Recognition of a 2Fe-2S ferredoxin-type domain by a minibinder

The target was a cyanobacterial protein containing a 2Fe-2S ferredoxin-type domain, a fold known for carrying an iron-sulfur cluster. Its site combined a cysteine- and glycine-rich loop with a neighbouring hydrophobic patch of helix. The binder was a helical protein of 94 residues.

Target sequence: MNKKLCKISFEQNYPDIHLNKNDNLSEYLTIQNSPILFGCRTGICGTCLVSIKGDIPPPSEEEKEILEIFAPENPQARLACQIQLTNDIEISPLT

Starting binder sequence: NNNMYMRGIKNILVYLARVVGEGAVRDVRRMVDRRRREVESGELTADIVREIFREGYRIMLKNDPRRARRLERIVEAQLAMDDDTLMRFALKMQ

Here is the predicted structure of the unmutated complex.
């Protein structure tokens, strides 16, 4: 089976990171290797709010409720701890 | 060199204006200014940040109770973060 790595790109100051498909970003991204901060990791607190580009599954209805509060007009807004990593993405913090 | 306390406060106020609403920011700013004189070093602490988030929630509850109820779980999760994570969140907001 071909192990496909997904590339995570950031705007600047951070090298690209490669993770396996479906790896949980919150387990691998740290304050040393990314600009993304994780708090509750349950999709509630908004700490990991990001703008994201990439062909990845849409947010759940529960995530959409949180996003409506934090970023109601931003179709690229996601909670990084809730992302299912299925393709290359470019992410940056919104908070 | 720049006063980290004042930079952190500015970041938090921008965040609160977006989440709570610009109408509530004046009251939160007044409370923050009062707390600044109580902090001997002028240092922003996790306790001050929690107080700011609680005050933002109280103002929202007064002015827009339906939206406040939607925010309750979010605020509780933010207040439950450990000090280091909360401070990084507060200083990173911009």
């Amino acid at each position: 089976m071909n192990k496909k790595l997904c590339k995570i790109s950031f705007e600047q100051n951070y090298p690209d990171i490669h993770l396996n498909k479906n790896d949980n970003l919150s387990e691998y991204l740290t304050i040393q290797n990314s600009p993304i901060l994780f708090g509750c990791r349950t999709g509630i607190c908004g700490t990991c709010l990001v703008s994201i580009k990439g062909d990845i599954p849409p947010p759940s209805e529960e995530e959409k409720e949180i996003l409506e509060i934090f970023a109601p007009e931003n179709p690229q807004a996601r909670l990084a701890c809730q992302i299912q990593l299925t393709n290359d993405i470019e992410i940056s913090p919104l908070t | 060199n720049n006063n980290m306390y004042m930079r952190g406060i500015k970041n938090i106020l921008v965040y609160l204006a977006r989440v709570v609403g610009e109408g509530a920011v004046r009251d939160v700013r007044r409370m923050v200014d009062r707390r600044r004189r109580e902090v001997e070093s002028g240092e922003l602490t996790a306790d001050i940040v929690r107080e700011i988030f609680r005050e933002g929630y109280r103002i929202m509850l007064k002015n827009d109770p339906r939206r406040a109820r939607r925010l309750e779980r979010i605020v509780e999760a933010q207040l439950a973060m450990d000090d280091d994570t909360l401070m990084r969140f507060a200083l990173k907001m911009q």

All structures and changes in binding described here were computed, not measured.

In the starting design, the first lead, binder residues Y15, V19 and L71 covered target I69 and F70. The binder's fourth helix laid I74, A77 and Q78 against the target loop around C45, while R88, F89 and K92 of its fifth helix reached target L37 and T47.

The first candidate combined I to L at position 74, F to V at position 89 and K to M at position 92. Computationally, it bound less well than the current lead. I74 had bridged the target's loop and helix, F89 had rested on target T47, and K92 had hydrogen-bonded to the backbone of target P35. No reliable pose remained, and no single edit could be blamed.

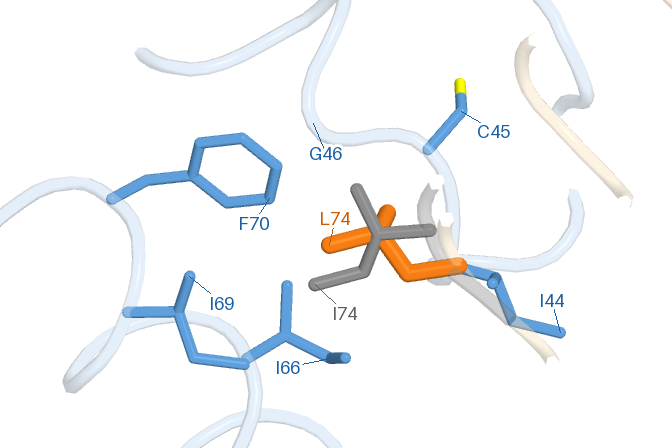
I to L at position 74 near target I44, C45, I66, I69 and F70, with the old side chain gray, the new one orange and target residues blue. Throughout, dashed lines are the polar contacts of just the one model drawn; the text counts only contacts that most of the models share.

With I to R at position 74, predicted binding was weaker than for the current lead. The isoleucine had nestled among target I44, C45, I66, I69 and F70, and the arginine variant found no dependable placement. A long, charged side chain probably suited these nonpolar surroundings poorly.

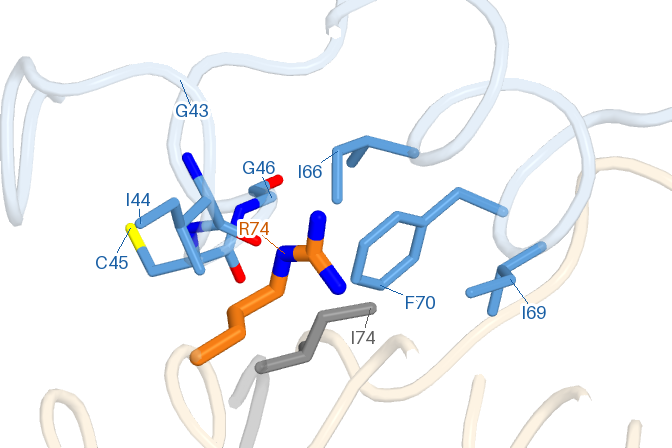
I to R at position 74, laid onto the earlier pose, near target I44, C45, I66, I69 and F70.

The next candidate carried Y to L at position 15, R to Q at position 67 and M to H at position 81. The computed verdict was detrimental. Y15 had lain against target F70, whereas R67 had only grazed target I69, and M81 target G39 and T47. The variant's pose was too uncertain to reveal which edit mattered.

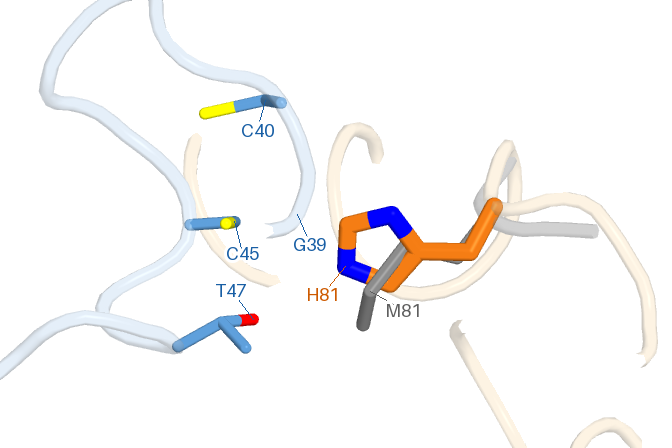
M to H at position 81, laid onto the earlier pose, near target G39, C40, C45 and T47.

Another joined R to V at position 18, R to Y at position 70 and I to F at position 74, and was expected to hold the target more weakly. Both arginines had been peripheral, making the bulkier ring at the closely surrounded position 74 a plausible but unproven cause. No convincing pose emerged.

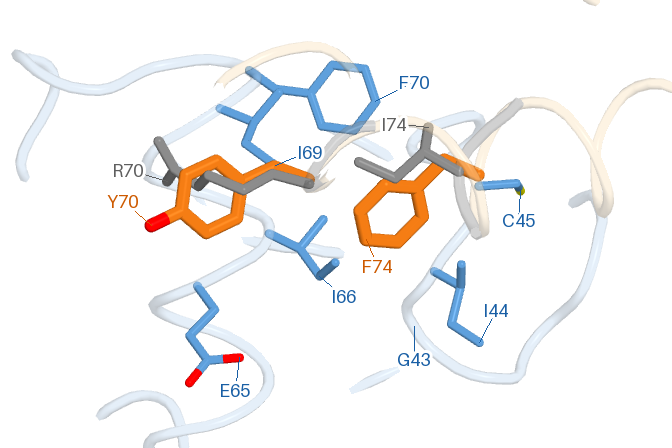
I to F at position 74 and R to Y at position 70, laid onto the earlier pose, near target I44, C45, E65, I69 and F70.

R to Q at position 88 was predicted to stabilize the complex greatly. The arginine had touched target I31 and L37, while the glutamine kept only L37. Elsewhere, binder L16, V19 and F89 gained target F70, I69 and G46 respectively, as binder L71 left target I69 and binder I74 left target I44 and C45. A shorter, neutral side chain beside a hydrophobic surface may have let the whole binder settle differently. This candidate became the current lead.

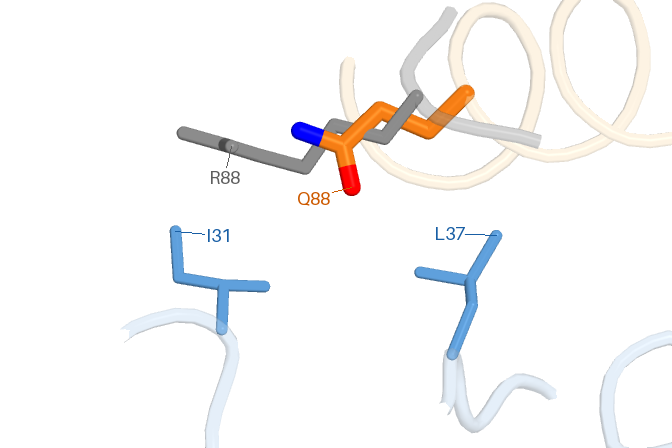
R to Q at position 88 beside target I31 and L37.

Compared with the new lead, the candidate carrying M to F at position 81 showed a large loss of predicted affinity. In that lead, the methionine reached from a binder loop onto target C45 and T47. The phenylalanine variant had no trustworthy pose, suggesting that the rigid ring was hard to accommodate with the rest of the binder unchanged.

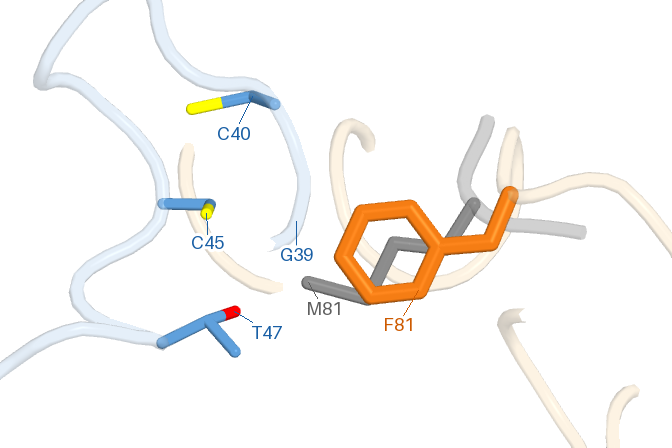
M to F at position 81 near target G39, C40, C45 and T47.

Computationally, the candidate with Q to H at position 78 bound far less well than the current lead. The glutamine, on the fourth helix, had pressed against target C45 and hydrogen-bonded to its backbone. Histidine can also form such a bond, but its geometry differs, and in this setting no clear pose survived.

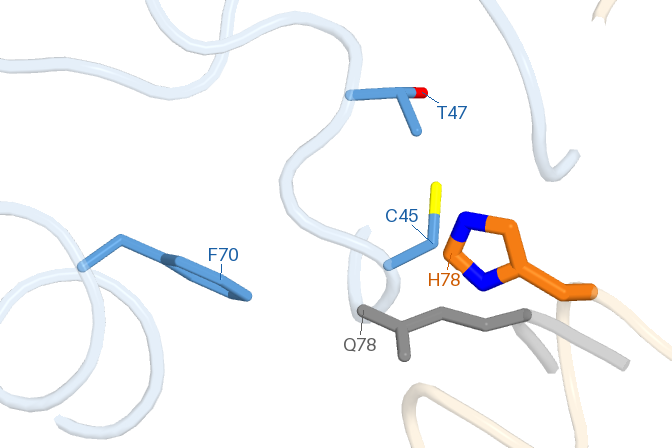
Q to H at position 78 near target C45, T47 and F70.

With I to V at position 9, M to F at position 81 and T to V at position 85, modelled binding was much weaker. I9 had made no lasting contact, and T85 had only brushed target L37, F38 and G39. The pose became uncertain, as it had with F81 alone, so the two valines evidently offered no rescue.

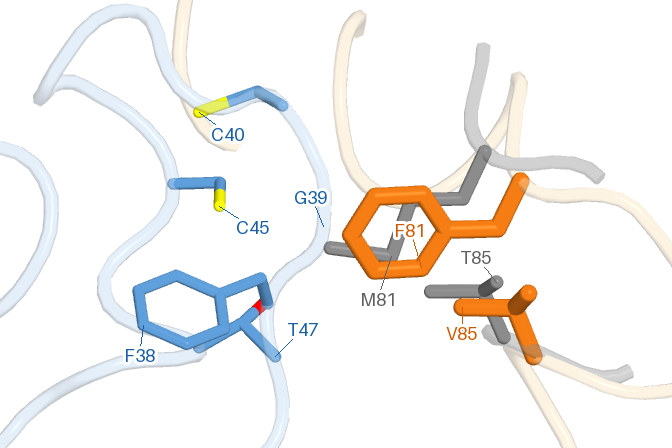
M to F at position 81 and T to V at position 85 near target F38, G39, C40, C45 and T47.

Q to V at position 88 was computed to be detrimental. Both side chains leaned on target L37, so the contacts did not explain the difference. Taken with the arginine result, this suggested a preference for a polar, uncharged residue at this edge.

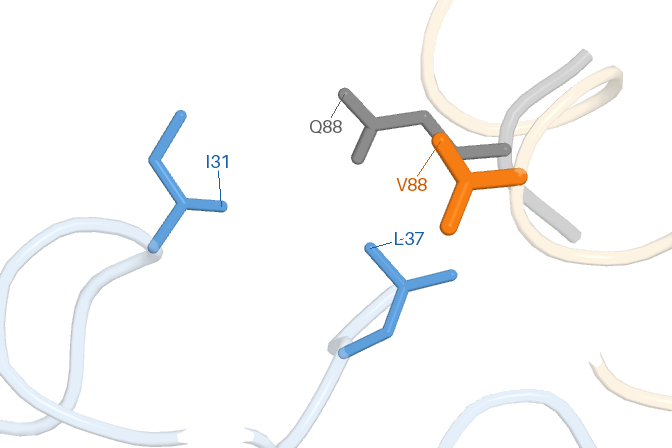
Q to V at position 88 beside target I31 and L37.

A candidate with S to D at position 41 was expected to hold the target far more weakly. This serine lay in a binder loop with no steady contact, yet the variant lacked a reliable pose. The contacts offered no explanation, though an effect on the binder's own fold was conceivable.

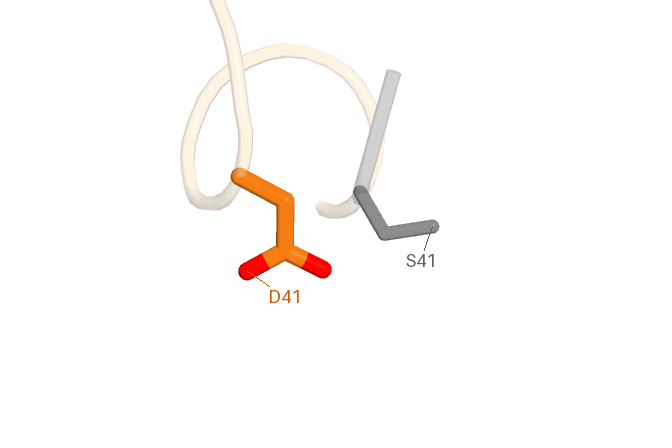
S to D at position 41, with no target residue close enough to be drawn.

A to L at position 77 strongly destabilized the predicted complex. The alanine had fitted against target I44 and C45, whereas the leucine met target F70 in a different pose. There was probably no room for the larger side chain where the fourth helix approached the target loop.

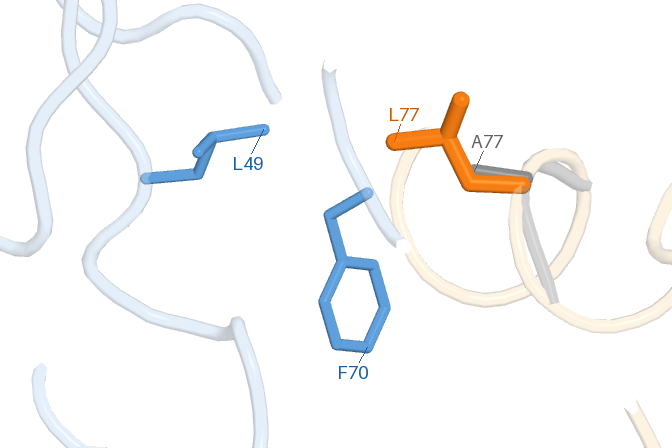
A to L at position 77 near target L49 and F70, with the old binder laid onto the new pose.

Against the current lead, K to L at position 92 brought a large loss of computed affinity. The lysine by then hydrogen-bonded to the backbone of target T47, L49 and L94. A leucine side chain cannot donate such bonds, which probably explained why the variant had no well-defined pose.

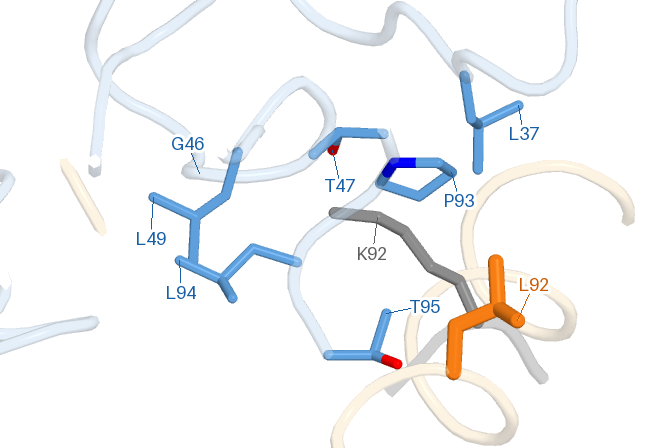
K to L at position 92 near target T47, L49, P93 and L94.

The next candidate combined Y to K at position 15, Q to H at position 78 and M to F at position 81. Computationally, it bound better than the current lead. Y15 had rested on target F70 and hydrogen-bonded to the backbone of target T95; K15 stayed on F70 and bonded to that residue's backbone instead. H78 preserved both the packing and the backbone bond at target C45. F81 kept C45 and exchanged target T47 for G39 and C40, whose small side chains may have let a flat ring approach closely. Binder L16 and F89 lost target F70 and G46 respectively.

Because H78 and F81 had each been strongly unfavorable alone, the edits appeared to depend on context. K15 was never tested alone, so the credit belonged to the set. All three were carried forward in the new lead.

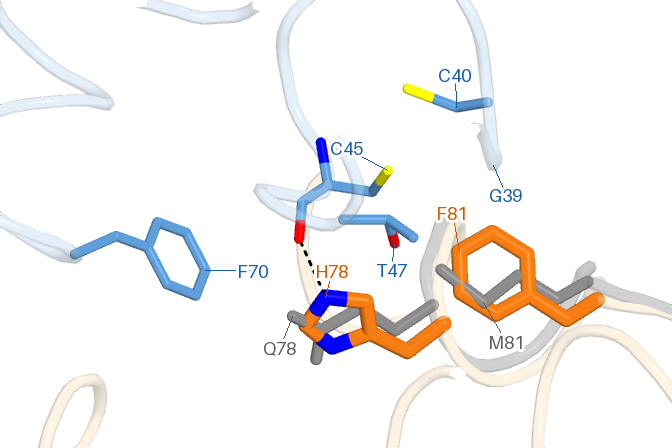
M to F at position 81 and Q to H at position 78 near target G39, C40, C45, T47 and F70.

With E to P at position 22, T to V at position 85 and M to L at position 87, predicted binding was about the same as for the current lead. Positions 22 and 87 made no steady contact before or after, and position 85 still only skimmed target F38 and G39. The edits were not kept.

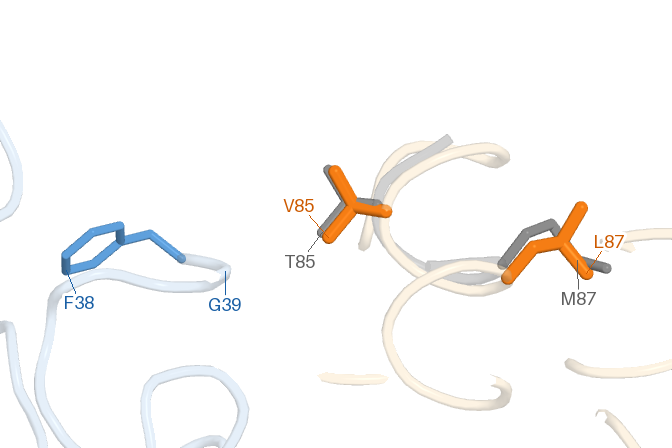
T to V at position 85 and M to L at position 87 near target F38 and G39.

T to V at position 85, on its own, was computed to be detrimental. The valine removed a hydroxyl and added only a glancing touch on target L37, which scarcely explained the loss. Its companions in the preceding candidate may have offset the cost.

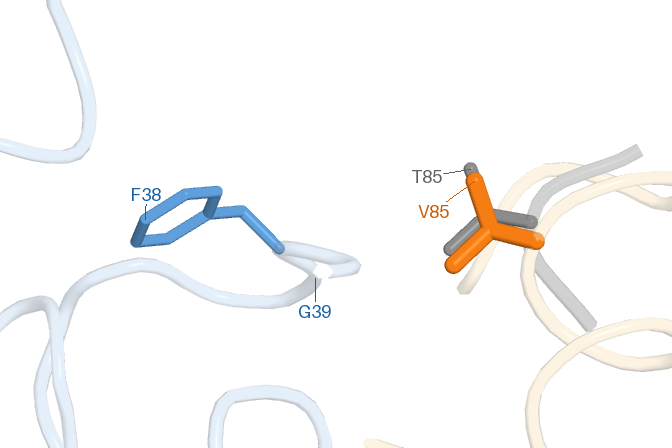
T to V at position 85 near target F38 and G39.

A candidate with L to G at position 16, A to G at position 77 and F to L at position 89 was expected to hold the target much more weakly. L16 had been at the margin of target I69 and F70, A77 against target I44, and F89 on target T47. No dependable pose remained. The glycines may have loosened their helices while the smaller side chains reduced packing, but these effects were not separated.

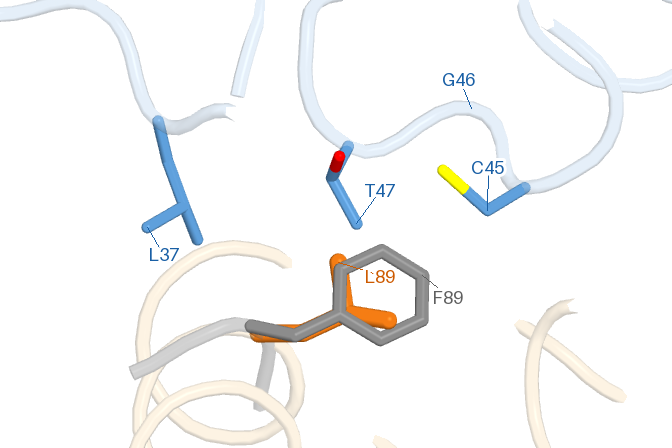
F to L at position 89 near target L37, C45, G46 and T47.

The best design overall therefore carried Y to K at position 15, Q to H at position 78, M to F at position 81 and R to Q at position 88. It was predicted to bind far better than the starting design, with a confidently modelled interface.

Final binder sequence: NNNMYMRGIKNILVKLARVVGEGAVRDVRRMVDRRRREVESGELTADIVREIFREGYRIMLKNDPRRARRLERIVEAHLAFDDDTLMQFALKMQ

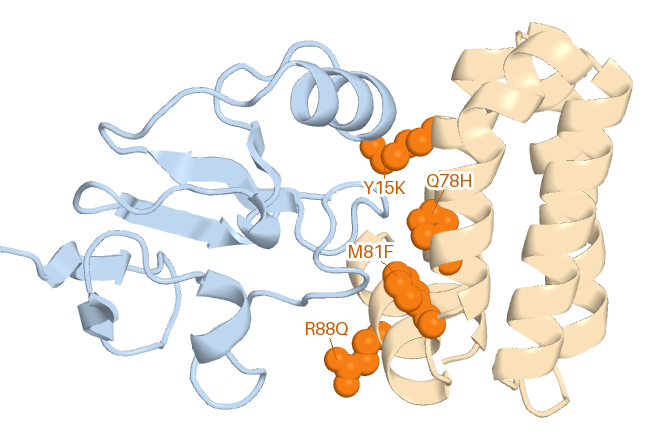
The final complex, with the target pale blue, the binder pale orange and the side chains that differ from the start as orange spheres.

The predictions favored nonpolar cover for the target's helix, with binder V19 on I69 and binder I74 on I66 and F70. At the target loop, they favored a small residue at position 77 against I44 and a side chain at position 78 able to hydrogen-bond to the backbone of C45. H78 and the aromatic F81 were favored only as a set with K15. Along the fifth helix, they favored neutral, polar Q88 beside target L37 and lysine at position 92 to bond to the target backbone, with F89 and M93 retained against target T47 and T95. They disfavored charge at position 74, bulk at 77, arginine or valine at 88, leucine at 92, lone substitutions of H78, F81 or V85, and aspartate at the distant position 41.